A loop tryptophan is the landmark of this site, a broad aromatic surface with threonine, prolines and an arginine among its neighbours. The target is a carbonic anhydrase from Weissella ceti, possibly one domain of it, from a family of enzymes that interconvert carbon dioxide and bicarbonate. The binder is a 75-residue minibinder that meets the site with its second and third helices.

Target sequence: MMPYLNYTHQEEWSFVAGDMQSPINIEPEKTHPITYDAPLKLQYWQTVPYVHDTGRGIEFGLTGPQVWLNHRPFSPQQGHLHFPSEHTLRGRQFDGELHFVHQAPDGRLAVVAVLLQITSQLESPLTDILAHMPTDTPFRTNIMALLPKTRNYYEYLGSLTTPPLTENVEWYILDEPLAISAAQLDRFKHFYVGNNRAIQPLHTRVVQYYEDK
Starting binder sequence: GRRPYTRADQREFIAEVRELLAGFDLDDLDDIQEAIEELVDIIQAMPDGDIPEIRKFSTKVFRRLVARYKEVEAR

The structures here are modelled, and every change in binding is a model's prediction, not a laboratory observation.

The tryptophan is W45 of the target. In the starting design, binder residues Q33 and I36 on helix 2 and Y69 on helix 3 lie against it. V40 covers target T47 and R140, and D41 forms a salt bridge with R140. I43 touches P138, while F62 on helix 3 sits among T47, P49 and P138. T59 hydrogen-bonds through its side chain to the backbone of D136, and E73 does the same to the backbone of Q66. This design is the first reference.

The first mutant carries I36V and E37Y, neighbours on helix 2. I36 rests on W45; E37 contributes only a hydrogen bond from its own backbone to R140. The double mutant is predicted to improve binding, and it becomes the reference. V36 keeps its place on W45, while Y37 now reaches W45, Q46, T47 and R140, and its side chain hydrogen-bonds to the backbone of Q46. V40 also gains P138, and F62 gains T63. A likely reason is that tyrosine offers a large aromatic surface plus a polar group where glutamate's side chain had no listed role, though the two changes are not separated.

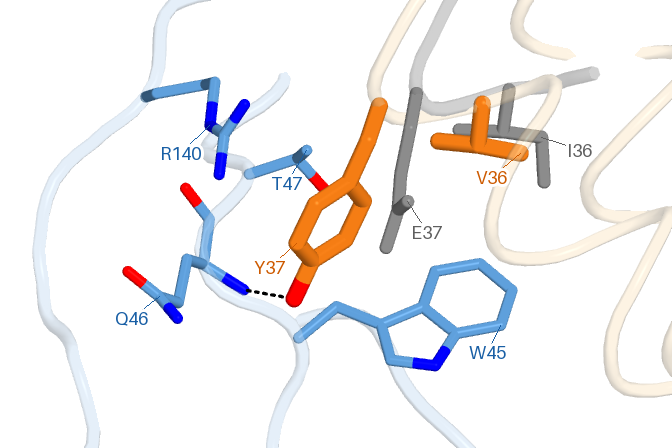
Close-up of E37Y and I36V beside target residues W45, Q46, T47 and R140, with the old side chains in gray, the new ones in orange and the target in blue. Dashes in these pictures mark polar contacts in a single prediction; some don't hold up in repeat predictions, and the text doesn't count them.

The next mutant combines E19R, on helix 1 and away from the target, with T59V on helix 3, where the threonine makes only slight contact with D136 and P138 in the current reference. The predicted effect is neutral, so the reference stays. V59 keeps the same slight contacts, R19 still meets nothing, and F62 loses T63. Valine and threonine are close in size, which probably explains why the swap is tolerated.

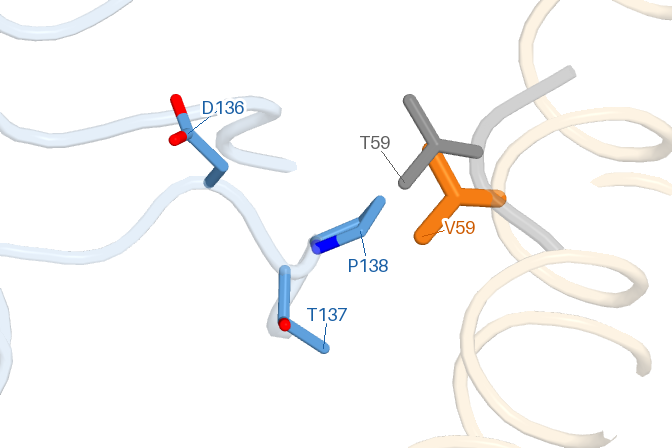
Close-up of T59V near target residues D136, T137 and P138.

V40I and Y69F come together next. V40 touches T47, P138 and F139; Y69 lies on W45 and P65. This mutant is predicted to impair binding, and the reference is kept. I40 holds all of V40's contacts and adds R140, and F69 keeps both of its own, yet Y37 comes away from W45 and I43 from P138. Perhaps the extra bulk of isoleucine disturbs its neighbours, but the loss of the tyrosine hydroxyl at 69 could matter as well.

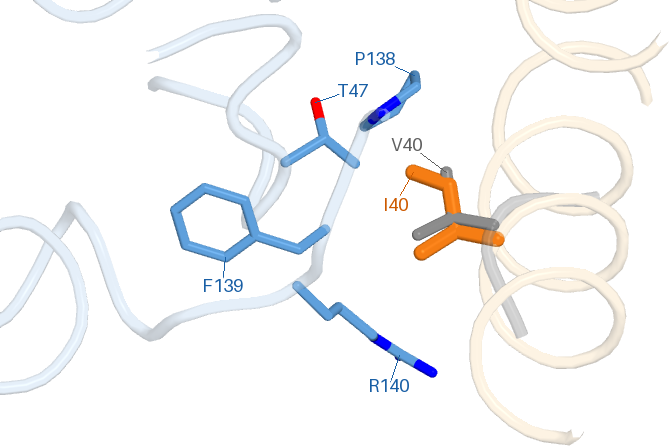
Close-up of V40I with target residues T47, P138, F139 and R140.

Another mutant pairs I43L with F62A. I43 touches P138, and F62 fills the space beside P49, T63 and P138. The predicted effect is strongly negative, and the reference is unchanged. The model no longer settles on a placement it trusts, so there are no new contacts to read. Cutting phenylalanine down to alanine removes a large hydrophobic surface, which may account for much of the loss, but I43L cannot be excluded.

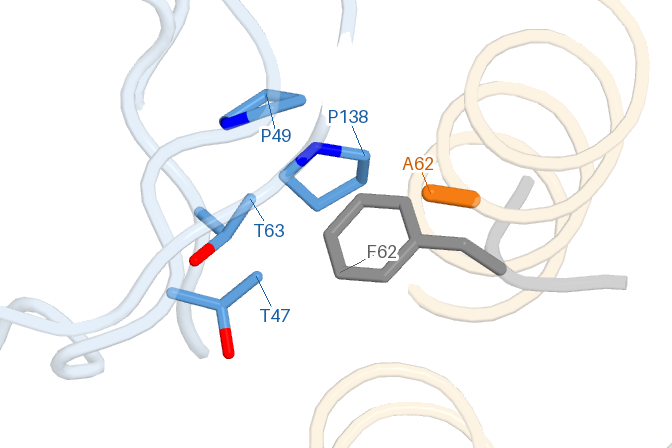
Close-up of F62A with target residues T47, P49, T63 and P138.

Q44R and F62I follow. Q44 touches F139, and its side chain hydrogen-bonds to the backbone of R140; F62 has the same neighbours as before. Binding is predicted to be much weaker, and the reference stands. Again the modelled complex is too uncertain to give contacts. One plausible cause is charge: R44 brings a second positive group close to the target's R140. The smaller, non-aromatic side chain at 62 is equally open to suspicion.

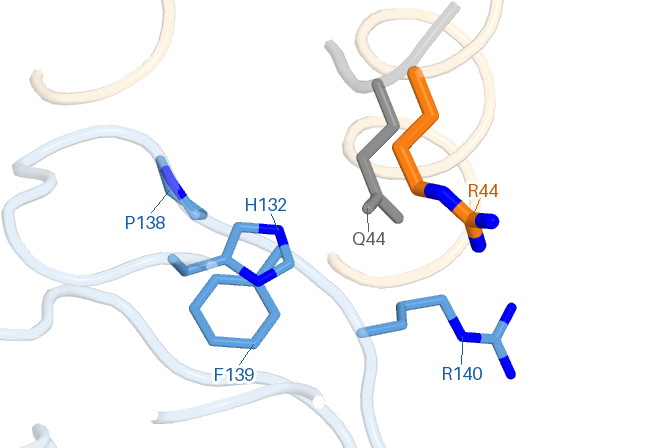
Close-up of Q44R, laid onto the earlier design's pose, with target residues H132, P138, F139 and R140.

In the next mutant both changes are aromatic: I43F and Q44W. The residues they replace touch P138 in the first case, and F139 and the backbone of R140 in the second. The mutant is predicted to impair binding, so it is not carried forward. F43 moves from P138 to T137. W44 stays on F139, but its side chain now hydrogen-bonds to the backbone of P138 instead of R140. R55 gains T137 and T59 gains P138, while V40 loses T47. The likely trouble is size, since two bulky side chains side by side rearrange contacts that already work.

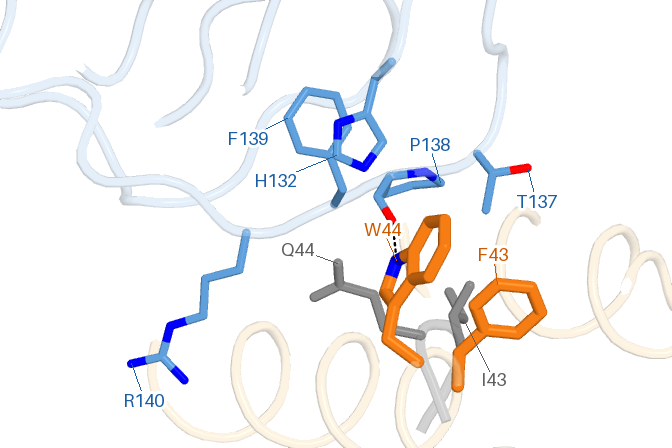
Close-up of Q44W and I43F with target residues H132, T137, P138, F139 and R140.

Q44E, S58A and V61S are made together. Q44 has the contacts just described; S58 and V61, on helix 3, have no steady contact with the target. The predicted effect is positive, and this triple mutant is the new reference. E44 keeps F139 and the side-chain hydrogen bond to the backbone of R140, and the other two positions still touch nothing. The contact list therefore does not explain the gain. A negative charge close to R140 is a reasonable guess, but the helix 3 changes may contribute.

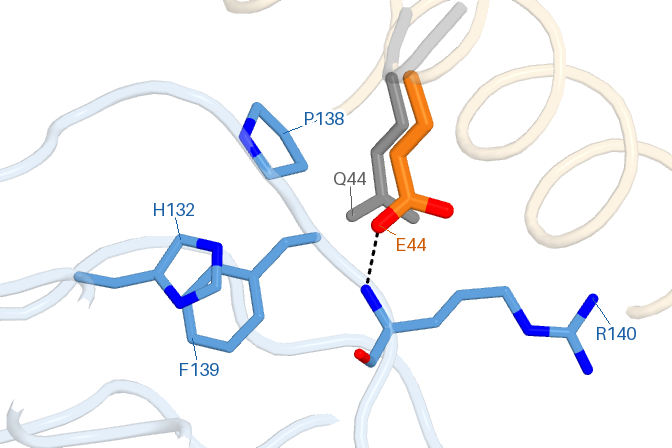
Close-up of Q44E with target residues H132, P138, F139 and R140.

E53N and R55K sit near the start of helix 3. E53 touches nothing on the target, and R55 only grazes T137. The mutant is predicted to bind about as well as the reference, which remains in place. K55 grazes T137 just as arginine did, and N53 is idle. Swapping one positive side chain for another at the margin probably changes little.

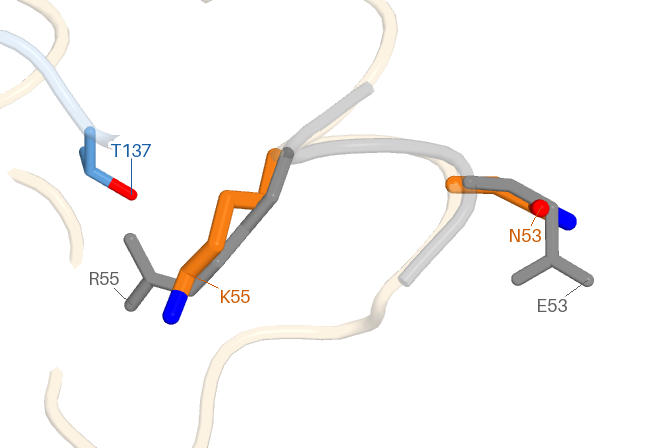
Close-up of R55K and E53N near target residue T137.

The next mutant changes three contact residues: V40T, F62R and E73A. V40 touches T47, P138, F139 and R140; F62 touches T47, P49, T63 and P138; E73 lies on P65 and Q66 and hydrogen-bonds through its side chain to the backbone of Q66. Binding is predicted to suffer badly, and the reference holds. No trustworthy placement emerges. F62R puts a charge where an aromatic ring had lain against prolines, a likely source of harm, though all three changes remove something useful.

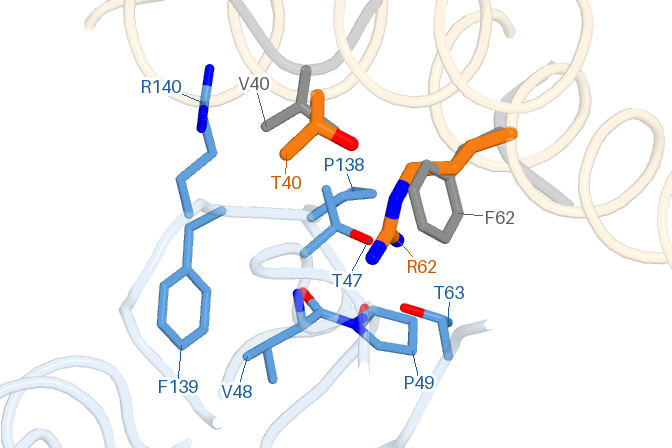
Close-up of F62R and V40T, laid onto the earlier design's pose, with target residues T47, V48, P49, T63, P138, F139 and R140.

E53N and R55K return, now joined by A45E on helix 2. A45 has no steady contact with the target, E53 has none either, and R55 grazes T137. The predicted effect is again neutral, and the reference does not move. E45 and N53 touch nothing, and K55 repeats arginine's light touch. With so little contact at these positions, little change is expected.

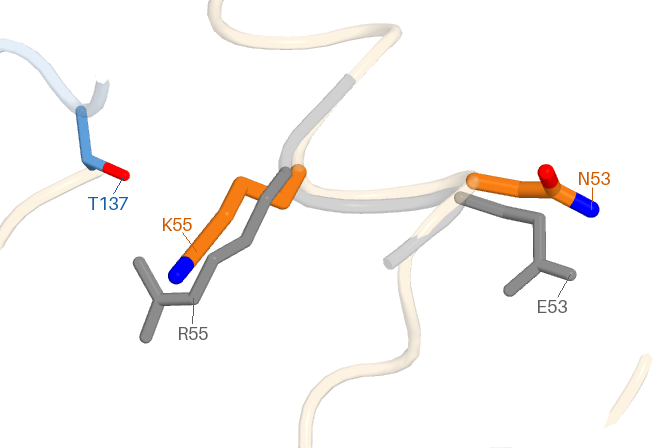
Close-up of R55K and E53N near target residue T137.

L26F, V36I and A45E make up another triple mutant. L26, in a loop, and A45 do not touch the target; V36 rests on W45 and T47. The mutant is predicted to impair binding severely, and the reference is retained. I36 keeps W45 but loses T47, Q33 loses its hydrogen bond to W45, and Y37 loses Q46. The larger isoleucine may fit less well against this surface. L26F could also upset the binder's own packing, and the two effects cannot be told apart.

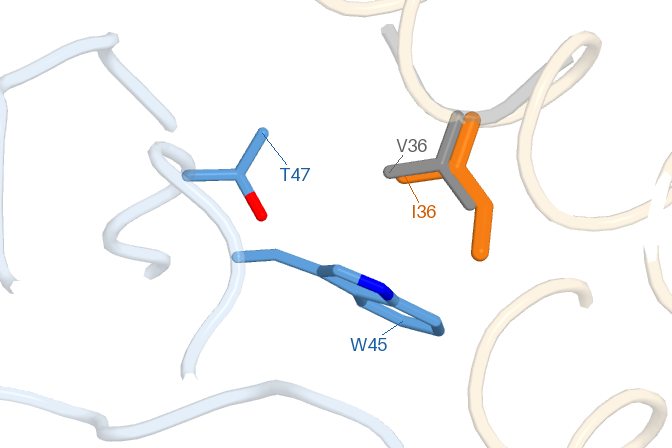
Close-up of V36I with target residues W45 and T47.

Y37N and T59L are tried next. Y37 covers W45, Q46 and R140 and hydrogen-bonds through its side chain to the backbone of Q46; T59 hydrogen-bonds to the backbone of D136. A large drop in binding is predicted, and the reference stays. N37 keeps only a hydrogen bond from its own backbone to R140, while L59 moves onto P138. Q33 loses its hydrogen bond to W45, V40 loses T47 and F62 loses T63. Asparagine is too small to replace tyrosine's aromatic surface, a probable cause, with T59L as a possible partner.

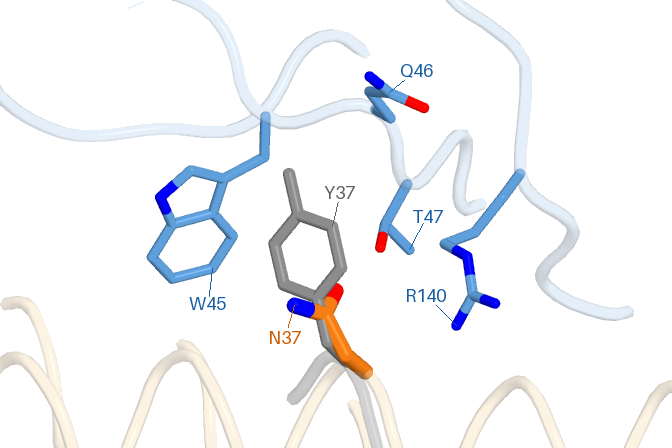
Close-up of Y37N with target residues W45, Q46, T47 and R140.

Y37H comes with I43M. Y37 has the contacts just given, and I43 touches P138. The predicted effect is negative, so the reference is kept. H37 is left with just the backbone hydrogen bond to R140, while M43 stays on P138. E44 gains a salt bridge with R140 and T59 gains P138, but Q33 loses its hydrogen bond to W45, and V40 loses P138 and F139. Histidine's ring is smaller than tyrosine's and probably cannot cover the same ground.

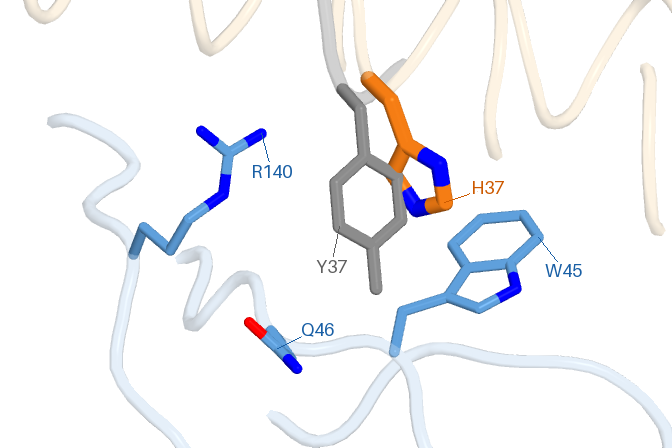
Close-up of Y37H with target residues W45, Q46 and R140.

Q33Y, I43L and E73S form the next mutant. Q33 lies on W45 and hydrogen-bonds to it, I43 touches P138, and E73 holds P65 and Q66. The mutant is predicted to bind far worse, and the reference is untouched. The model offers no placement worth reading. Serine is much shorter than glutamate and may not reach Q66, but with three contact residues altered the blame stays shared.

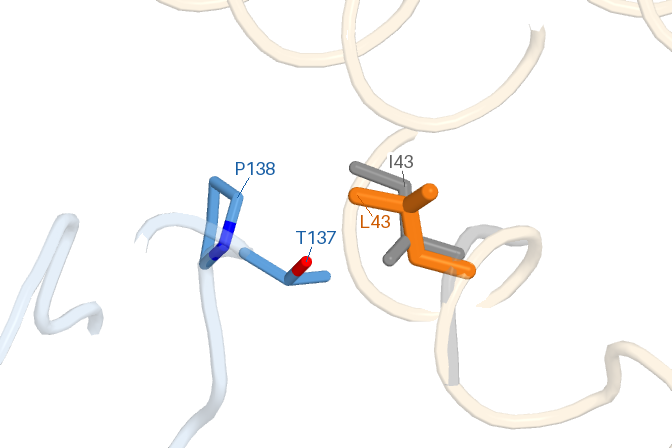
Close-up of I43L with target residues T137 and P138.

L20M and K70A involve little of the interface. L20, on helix 1, has no target contact, and K70, on helix 3, only brushes P76 and Q77. Even so, the mutant is predicted to impair binding, and the reference remains. A70 loses that light touch, and Q33 loses its hydrogen bond to W45. The contacts give no clear reason for a drop from such peripheral changes.

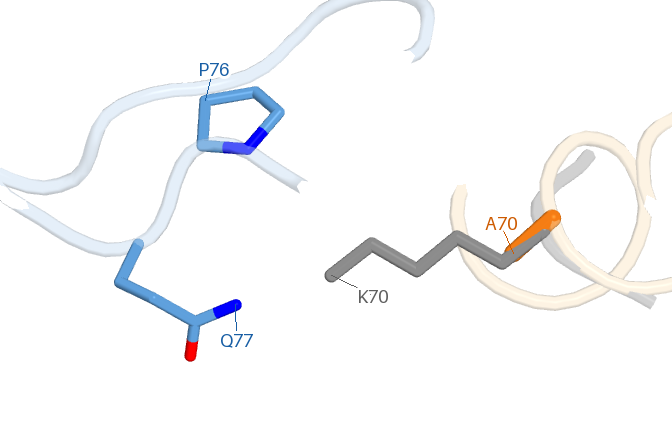
Close-up of K70A with target residues P76 and Q77.

Q10D, V36I and E44Q are combined. Q10 is away from the target, V36 rests on W45 and T47, and E44 touches F139 and hydrogen-bonds to the backbone of R140. Binding is predicted to weaken, and the reference is not replaced. I36 loses T47, and Q44 keeps F139 but not the hydrogen bond. Q33 also loses its bond to W45, and F62 loses T63. Removing the negative charge near R140 may contribute, as may the bulkier isoleucine.

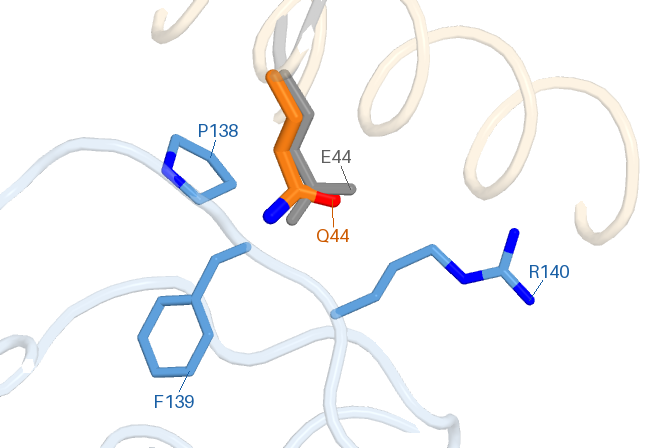
Close-up of E44Q with target residues P138, F139 and R140.

The best design overall is therefore the reference set by the Q44E, S58A and V61S mutant, which also carries I36V and E37Y. It is predicted to bind far better than the starting design.

Final binder sequence: GRRPYTRADQREFIAEVRELLAGFDLDDLDDIQEAVYELVDIIEAMPDGDIPEIRKFATKSFRRLVARYKEVEAR

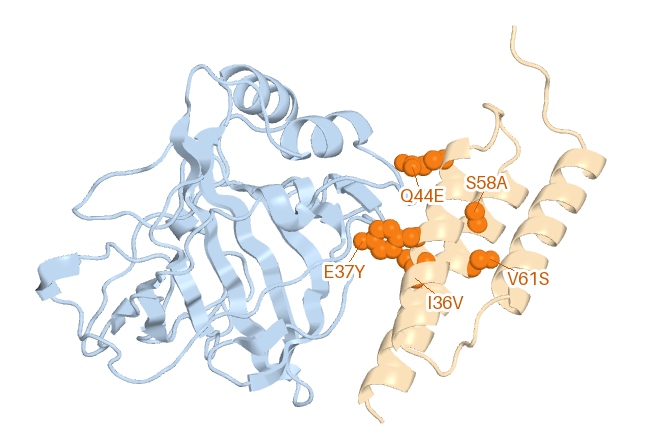
The whole final complex, with the target in pale blue, the binder in pale orange and the side chains that differ from the start as orange spheres.

What the predictions favor is a binder that covers W45 and the neighbouring loops with well-sized side chains. Position 37 favors tyrosine, which combines aromatic surface with a hydrogen bond to Q46; asparagine and histidine both lose these. Position 36 seems to prefer valine to isoleucine, though never in isolation. Position 62 appears to need phenylalanine among T47, P49, T63 and P138, since alanine, isoleucine and arginine all appear in mutants with large predicted losses, each time with other changes. Valine at 40 and isoleucine at 43 look like the best fits tried, with the same caution.

Near R140, an acidic residue at 44 is favored over glutamine, and arginine or tryptophan there accompanies losses. D41 adds a salt bridge to R140 but is never varied. Q33 on W45 and E73 on Q66 look worth keeping, although they are replaced only within triple mutants. Position 59 tolerates valine, and positions 45, 53 and 55 accept the modest changes tried. The things to avoid are shrinking or charging position 62, adding positive charge beside R140, and trading Y37 for something smaller. Positions without target contact still deserve care, because some mutants that change them are predicted to lose binding for reasons the contacts do not show.